Biochemist: The target is a DUF4252 domain-containing protein from uncultured Alistipes sp., with this sequence: MKRWLLILILLLPLAGTAQNRAFDEFYQSYAAETNVRSIELGRKMMEMMRRDADPELARLLDGIRSIRILAAQKPYPFLFRAQAYKVARDKAFELISRTDSKGPSVSFYFIEGSGERLSELLMLSDGDEEFIVLDICGVFDVRDISRLTQLGITSPTADGKP

The starting minibinder is: DEDVSEEELERLAEIAEKAMSGGDFKVKEEEVREKLKTMKDIGDAVEFFIDTVEKGEKKGDSKAIILALITLIITLIEAFILNRRRRKEEDDD

Structure prediction before any mutation:
Amino acid sequence: MKRWLLILILLLPLAGTAQNRAFDEFYQSYAAETNVRSIELGRKMMEMMRRDADPELARLLDGIRSIRILAAQKPYPFLFRAQAYKVARDKAFELISRTDSKGPSVSFYFIEGSGERLSELLMLSDGDEEFIVLDICGVFDVRDISRLTQLGITSPTADGKP
Amino acid sequence: DEDVSEEELERLAEIAEKAMSGGDFKVKEEEVREKLKTMKDIGDAVEFFIDTVEKGEKKGDSKAIILALITLIITLIEAFILNRRRRKEEDDD
Repeated sequence: MKRWLLILILLLPLAGTAQNRAFDEFYQSYAAETNVRSIELGRKMMEMMRRDADPELARLLDGIRSIRILAAQKPYPFLFRAQAYKVARDKAFELISRTDSKGPSVSFYFIEGSGERLSELLMLSDGDEEFIVLDICGVFDVRDISRLTQLGITSPTADGKP
Repeated sequence: DEDVSEEELERLAEIAEKAMSGGDFKVKEEEVREKLKTMKDIGDAVEFFIDTVEKGEKKGDSKAIILALITLIITLIEAFILNRRRRKEEDDD
């Protein structure tokens, strides 16, 4: 009995929330800092929301296992922006989208899941008044991100008659 | 293809509106609709989401949190699509 508890404790990072340890450490370092608002919706909250959602909304939430957000306002905590970009430059993350010009700098980074490993989408929004870091873990791949935009196209109405 | 992306965003917004009108949110439906129409950037969507989650956790109102999450997802999808369009334009010159 207690042998299983020791094994479970050692497996806590594998509970499907620690896909990228660099982000987890970043989140824990800044989640309680002054001028930072943080939200974490874990696996159980996501499951409850899918149960409570109408069928169409439940399908949109399908595959999402957790969401974590840090929204910082100026003055930022010490090294906040630098540490956020350091997480994004982790070798496991691949840049999949970024603004290259005027306006807020918004970038998306992706770790593709494999086997039992969850996928992870990381967004950095580097604006004038605030810096936002958003992390989504779940069962999806980079083409599923594009497929989220297709949910309206593949509706039962589109499959029926014009 | 931008026409398809615009249509997809409108369709996702329609789904979110219908979900918000299906329960305890009828009194606040107009407020959420106005927020959806004015949420043109990620900052607005994140602030709305955080505020709603904090209130929803205190009241146990999962429907409010669901609607705020869907709004955030729609905003993220829009931002992703716009970033792809900007990269394509930048590559041209």

Structural biologist: All the structures and outcomes here are computed predictions, untested by experiment.

Biochemist: What does E47Y+R84I do to the binder?

Structural biologist: It ranks higher than the start and becomes the current lead. Binder Glu47 only grazes target Arg37, whereas Tyr47 rests against target Ala71, Glu130 and Ile132, a partly nonpolar patch that plausibly suits a ring. Binder Ile84 gives up the arginine's faint contact with target Ser97. The mutations arrive together, so neither can take sole credit.

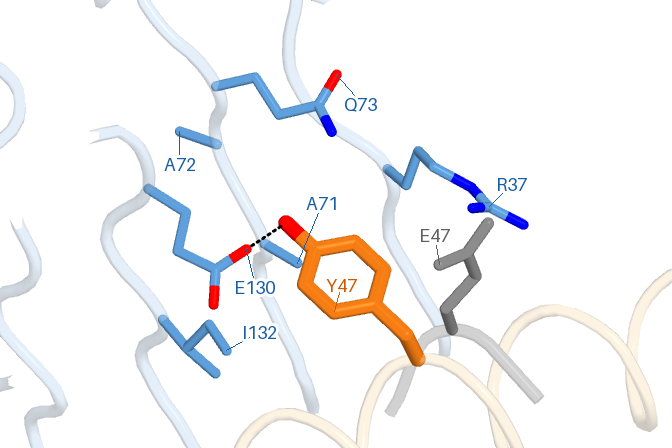
E47Y, with the old side chain gray, the new one orange and target residues blue, including Arg37, Ala71, Glu130 and Ile132. Dashes in these pictures mark polar contacts in a single prediction; a bond that most other predictions lack is treated as absent in the text.

Biochemist: What about adding D1S?

Structural biologist: The predicted effect is positive, so it is carried forward. Neither aspartate nor serine at the binder's N-terminus keeps contact with the target. The binder shifts and its Arg87 leaves target Ser97, but the contacts don't explain the gain.

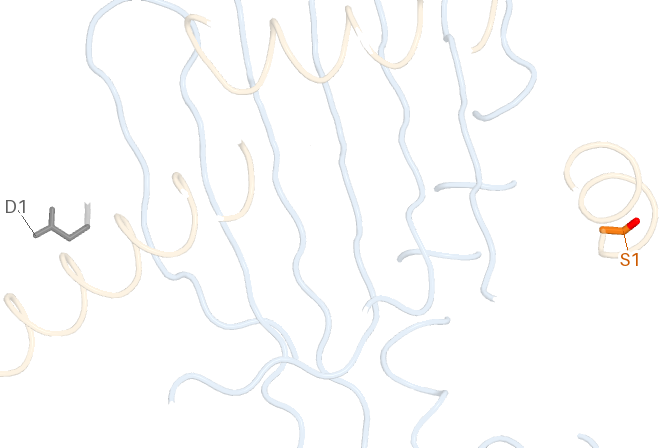
D1S, with the old binder overlaid on the new pose and no target residue near enough to draw.

Biochemist: How does F80I fare?

Structural biologist: It ranks about the same, and the current lead keeps Phe80. That ring, on helix 4, meets target Ile96 and Leu121; in a shifted pose, isoleucine meets target Phe108 and Leu121. Another sizeable hydrophobic side chain can apparently serve here.

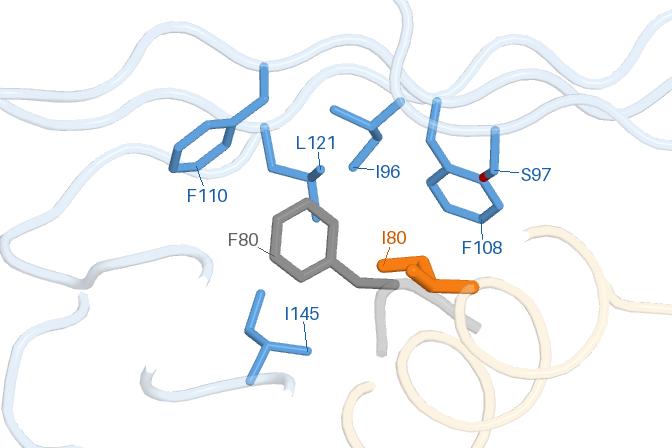
F80I among target residues including Ile96, Phe108 and Leu121.

Biochemist: And S62I+I70V+R87Q?

Structural biologist: This variant is expected to be a stronger binder and becomes the current lead. On helix 4, binder Ser62 has no lasting partner, but Ile62 nestles against target Met45, Met48, Met49 and Asp52 as the pose adjusts. That methionine-rich helix should welcome a nonpolar group. Binder Val70 retains the contact with target Leu57, while Gln87 gives up a salt bridge to target Glu94 and only skims the nearby strand. The new hydrophobic contact may drive the gain, though it isn't isolated.

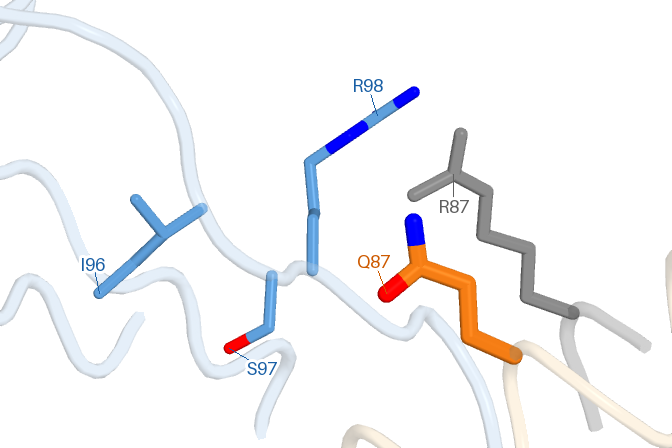
R87Q near target Ile96, Ser97 and Arg98, with the old binder overlaid on the new pose.

Biochemist: What happens with Y47D+I62T+Q87R?

Structural biologist: It ranks lower and is dropped. Binder Asp47 trades the ring's contact with target Ala71 for a place near negatively charged target Glu130, and binder Arg87 approaches positively charged target Arg98. Binder Thr62 still touches target Met49 and Asp52 but misses Met45 and Met48. Both charge repulsion and thinner packing could contribute.

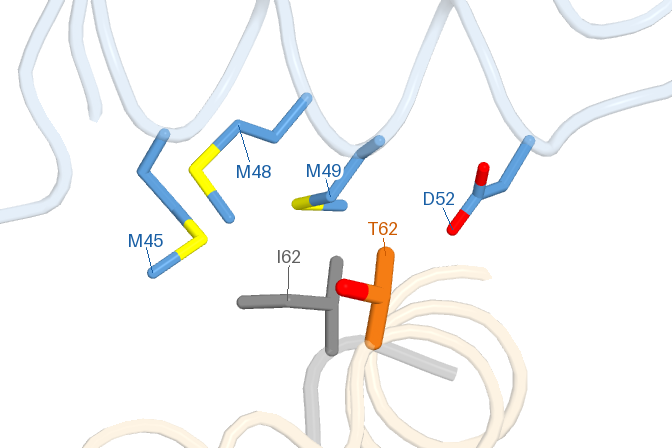
I62T beside target Met45, Met48, Met49 and Asp52.

Biochemist: Where does E57V+I66T+F80G land?

Structural biologist: It is far inferior by the score, so the current lead stands. Glycine at binder position 80 removes the ring lying against target Ile96, Ser97 and Phe108, probably leaving a gap. Binder Ile66 fits against target Met49, Asp52 and Leu57, whereas Thr66 makes only glancing contacts. On helix 3, binder Val57 also reaches target Met45 less well than glutamate does. The loss may be shared among them.

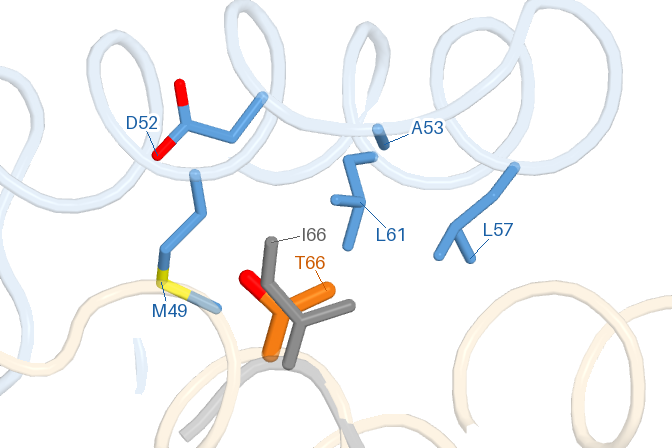
I66T facing target Met49, Asp52, Ala53, Leu57 and Leu61.

Biochemist: What does G43N do?

Structural biologist: The ranking is essentially unchanged, and the mutation isn't kept. Binder Gly43, on helix 3, brushes target Glu130 and Ile132. Asparagine contacts both more fully and hydrogen bonds to target Ser125 and Glu130. Those bonds may merely repay the cost of stripping water from polar groups.

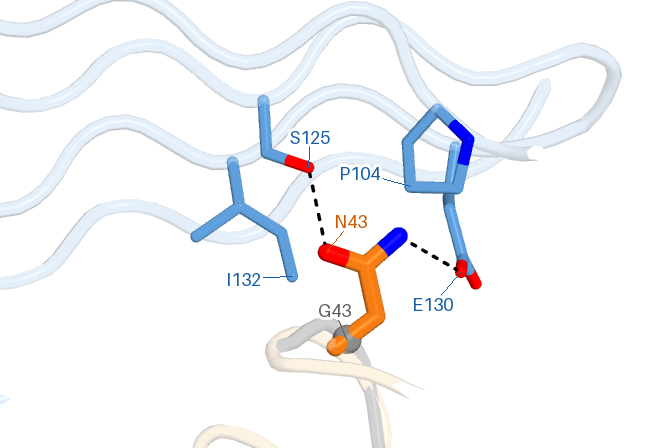
G43N with target Pro104, Ser125, Glu130 and Ile132.

Biochemist: And M20I?

Structural biologist: By the model it is about as likely to bind, so the current lead retains Met20. That helix 1 residue reaches target Leu57, which isoleucine does not, and binder Ile66 loses the same partner. These particular contacts seem dispensable.

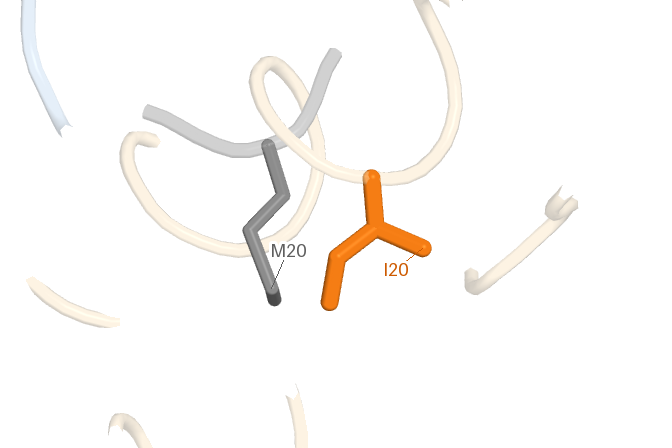
M20I, with the old binder superimposed on the new pose and no target residue within drawing range.

Biochemist: How about F49E+I50M+I66T?

Structural biologist: It is far less likely to bind, by the model, and is discarded. The binder cannot be placed reliably, so its new contacts are unknown. In the current lead, Phe49 sits against target Leu41 and Ile69, Ile50 against target Arg37 and Ile39, and Ile66 against target Met49, Asp52 and Leu57. Burying glutamate in the ring's nonpolar site is a plausible problem, but the other mutations may matter too.

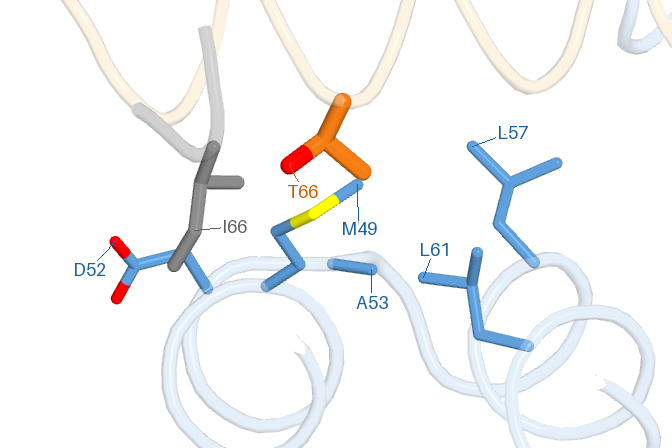
I66T in this variant, with target Met49, Asp52, Ala53, Leu57 and Leu61.

Biochemist: What comes of I15L+I66Q+L69A?

Structural biologist: The variant is superior by the score and becomes the current lead. Binder Leu15, on helix 1, gains a contact with target Glu56. Binder Gln66 leaves target Asp52 and Leu57, lies along Met49 and Ala53, and hydrogen bonds to the Met49 backbone, which isoleucine's side chain cannot do. Binder Ala69 keeps target Met49 but loses Ile67. The pose changes, bringing binder Phe49, Ile65 and Val70 against target Ile39, Leu41 and Leu61, respectively. Perhaps the smaller alanine lets the helices settle, though the individual effects can't be separated.

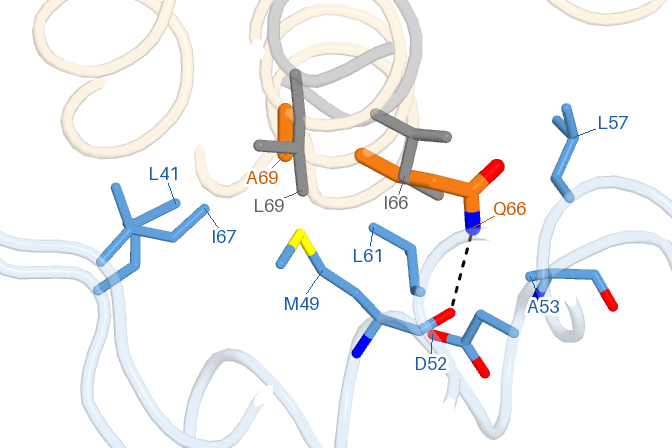
I66Q+L69A amid target residues including Leu41, Met49, Ala53 and Ile67.

Biochemist: What is the result for F80K?

Structural biologist: It is expected to be a much weaker binder and is rejected. Binder Phe80 now sits among target Ile96, Phe108, Leu148 and Thr149, while lysine finds no stable contact and the binder moves. Since isoleucine is tolerated in an earlier background, the site seems to need nonpolar bulk more than a ring specifically.

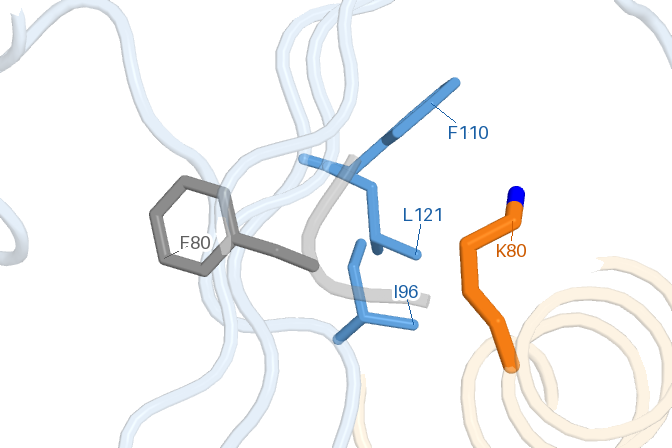
F80K near target Ile96, Phe110 and Leu121, with the old binder overlaid on the new pose.

Biochemist: And A19I+L76V+N83V?

Structural biologist: The predicted effect is negative, so none is kept. Binder Asn83, on helix 4, hydrogen bonds to target Ser97, Thr99 and the Val106 backbone. Valine touches target Ser97 and Phe108, but its side chain cannot form those bonds. Binder Val76 keeps leucine's contact with target Leu134 while exchanging Phe108 and Ile136 for Met123. Binder position 19 meets target Leu57 either way. The lost hydrogen bonds are one likely cost.

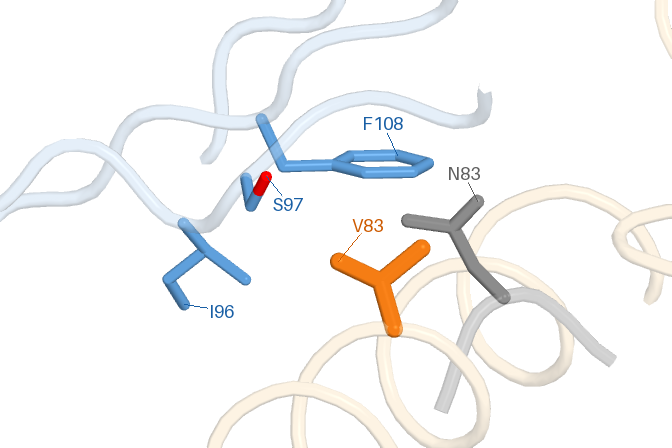
N83V beside target Ile96, Ser97 and Phe108, with the old binder superimposed on the new pose.

Biochemist: How does K88M compare?

Structural biologist: It ranks lower, and the current lead keeps Lys88. Near the end of helix 4, this lysine hydrogen bonds to the backbone of target Ile153. Methionine has no side-chain donor and no lasting contact. Binder Ile84 and Arg85 also lose their packing against target Gly152 and Ser155, suggesting that the lysine helps hold this edge together.

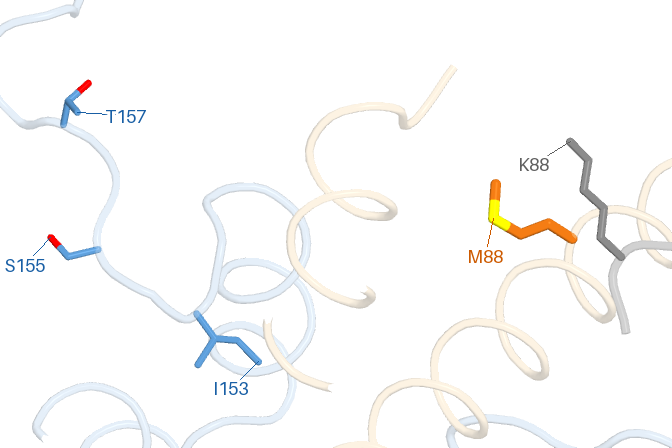
K88M with target Ile153, Ser155 and Thr157.

Biochemist: What about E14K+D61N+D92N?

Structural biologist: It is inferior by the score and is set aside. These binder positions, in helix 1, a loop and helix 4, make no persistent target contact before or after. Each mutation removes a negative charge, but the contacts offer no explanation for the decline.

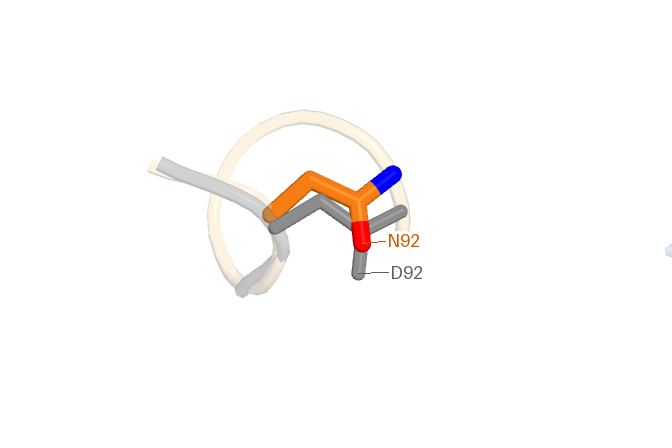
D92N, with no target residue close enough to show.

Biochemist: And I65E+I84V?

Structural biologist: That ranks far lower, leaving the current lead in place. On helix 4, binder Ile65 tucks against target Leu41, Met45 and Met49, and binder Ile84 against target Ser97, Thr149 and Gly152. Neither replacement holds a contact, and the binder repositions. Glutamate probably suits the greasy patch poorly and valine may be too short, but their shares are unknown.

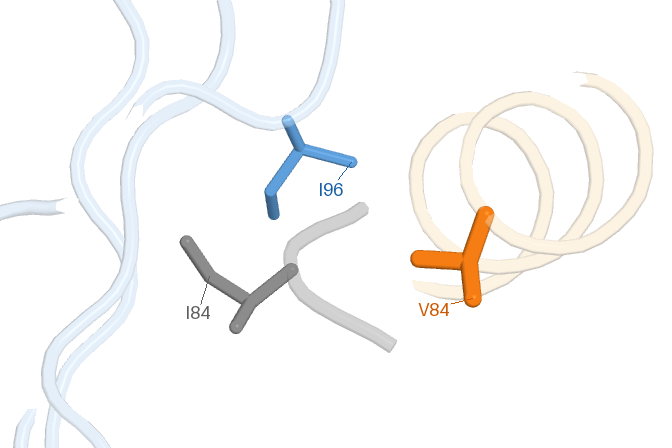
I84V near target Ile96, with the old binder overlaid on the new pose.

Biochemist: Which design is best overall?

Structural biologist: The one carrying D1S+I15L+E47Y+S62I+I66Q+L69A+I70V+R84I+R87Q. It ranks far higher than the start, and its interface is predicted with confidence. Its sequence is: SEDVSEEELERLAELAEKAMSGGDFKVKEEEVREKLKTMKDIGDAVYFFIDTVEKGEKKGDIKAIQLAAVTLIITLIEAFILNIRRQKEEDDD

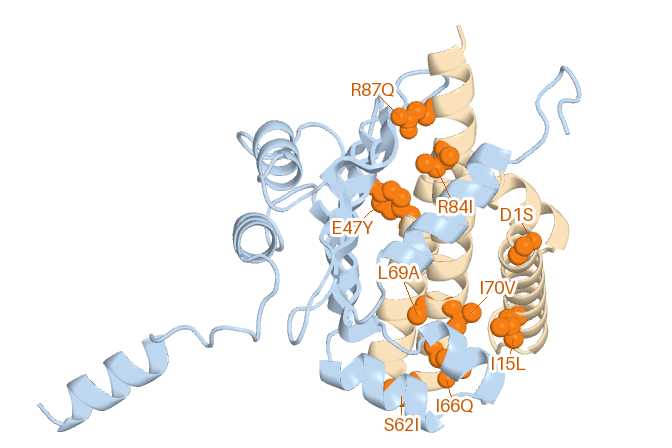
The whole final complex, with the target pale blue, the binder pale orange and side chains that differ from the start as orange spheres.

Biochemist: So what does this target want from a binder?

Structural biologist: The predictions favor a broad hydrophobic face on binder helices 3 and 4. Binder Val46, Tyr47, Phe49 and Ile50 cover the target's strands around Ile39, Ile69 and Ala71. Isoleucines at binder positions 62 and 65 fit the target's methionine-rich helix, and binder Val70 meets target Leu57, Leu60 and Leu61. Binder Leu76, Phe80 and Ile84 extend that face toward target Phe108, Leu134 and Thr149. The clearest single-mutation case for nonpolar bulk is binder position 80.

They also favor polar side chains with specific partners: binder Asn83 with target Ser97 and Thr99, binder Lys88 with the target's Ile153 backbone, and binder Gln66, accompanied by a small Ala69, with the target's Met49 backbone. Binder Asp51 and Glu54 form salt bridges to target Arg37, although no variant tests them.

The predictions disfavor lysine at binder position 80, and variants that put glutamate at 49 or 65, strip away hydrophobic contacts, remove the hydrogen bonds at 83 or 88, or bring like charges near target Glu130 and Arg98.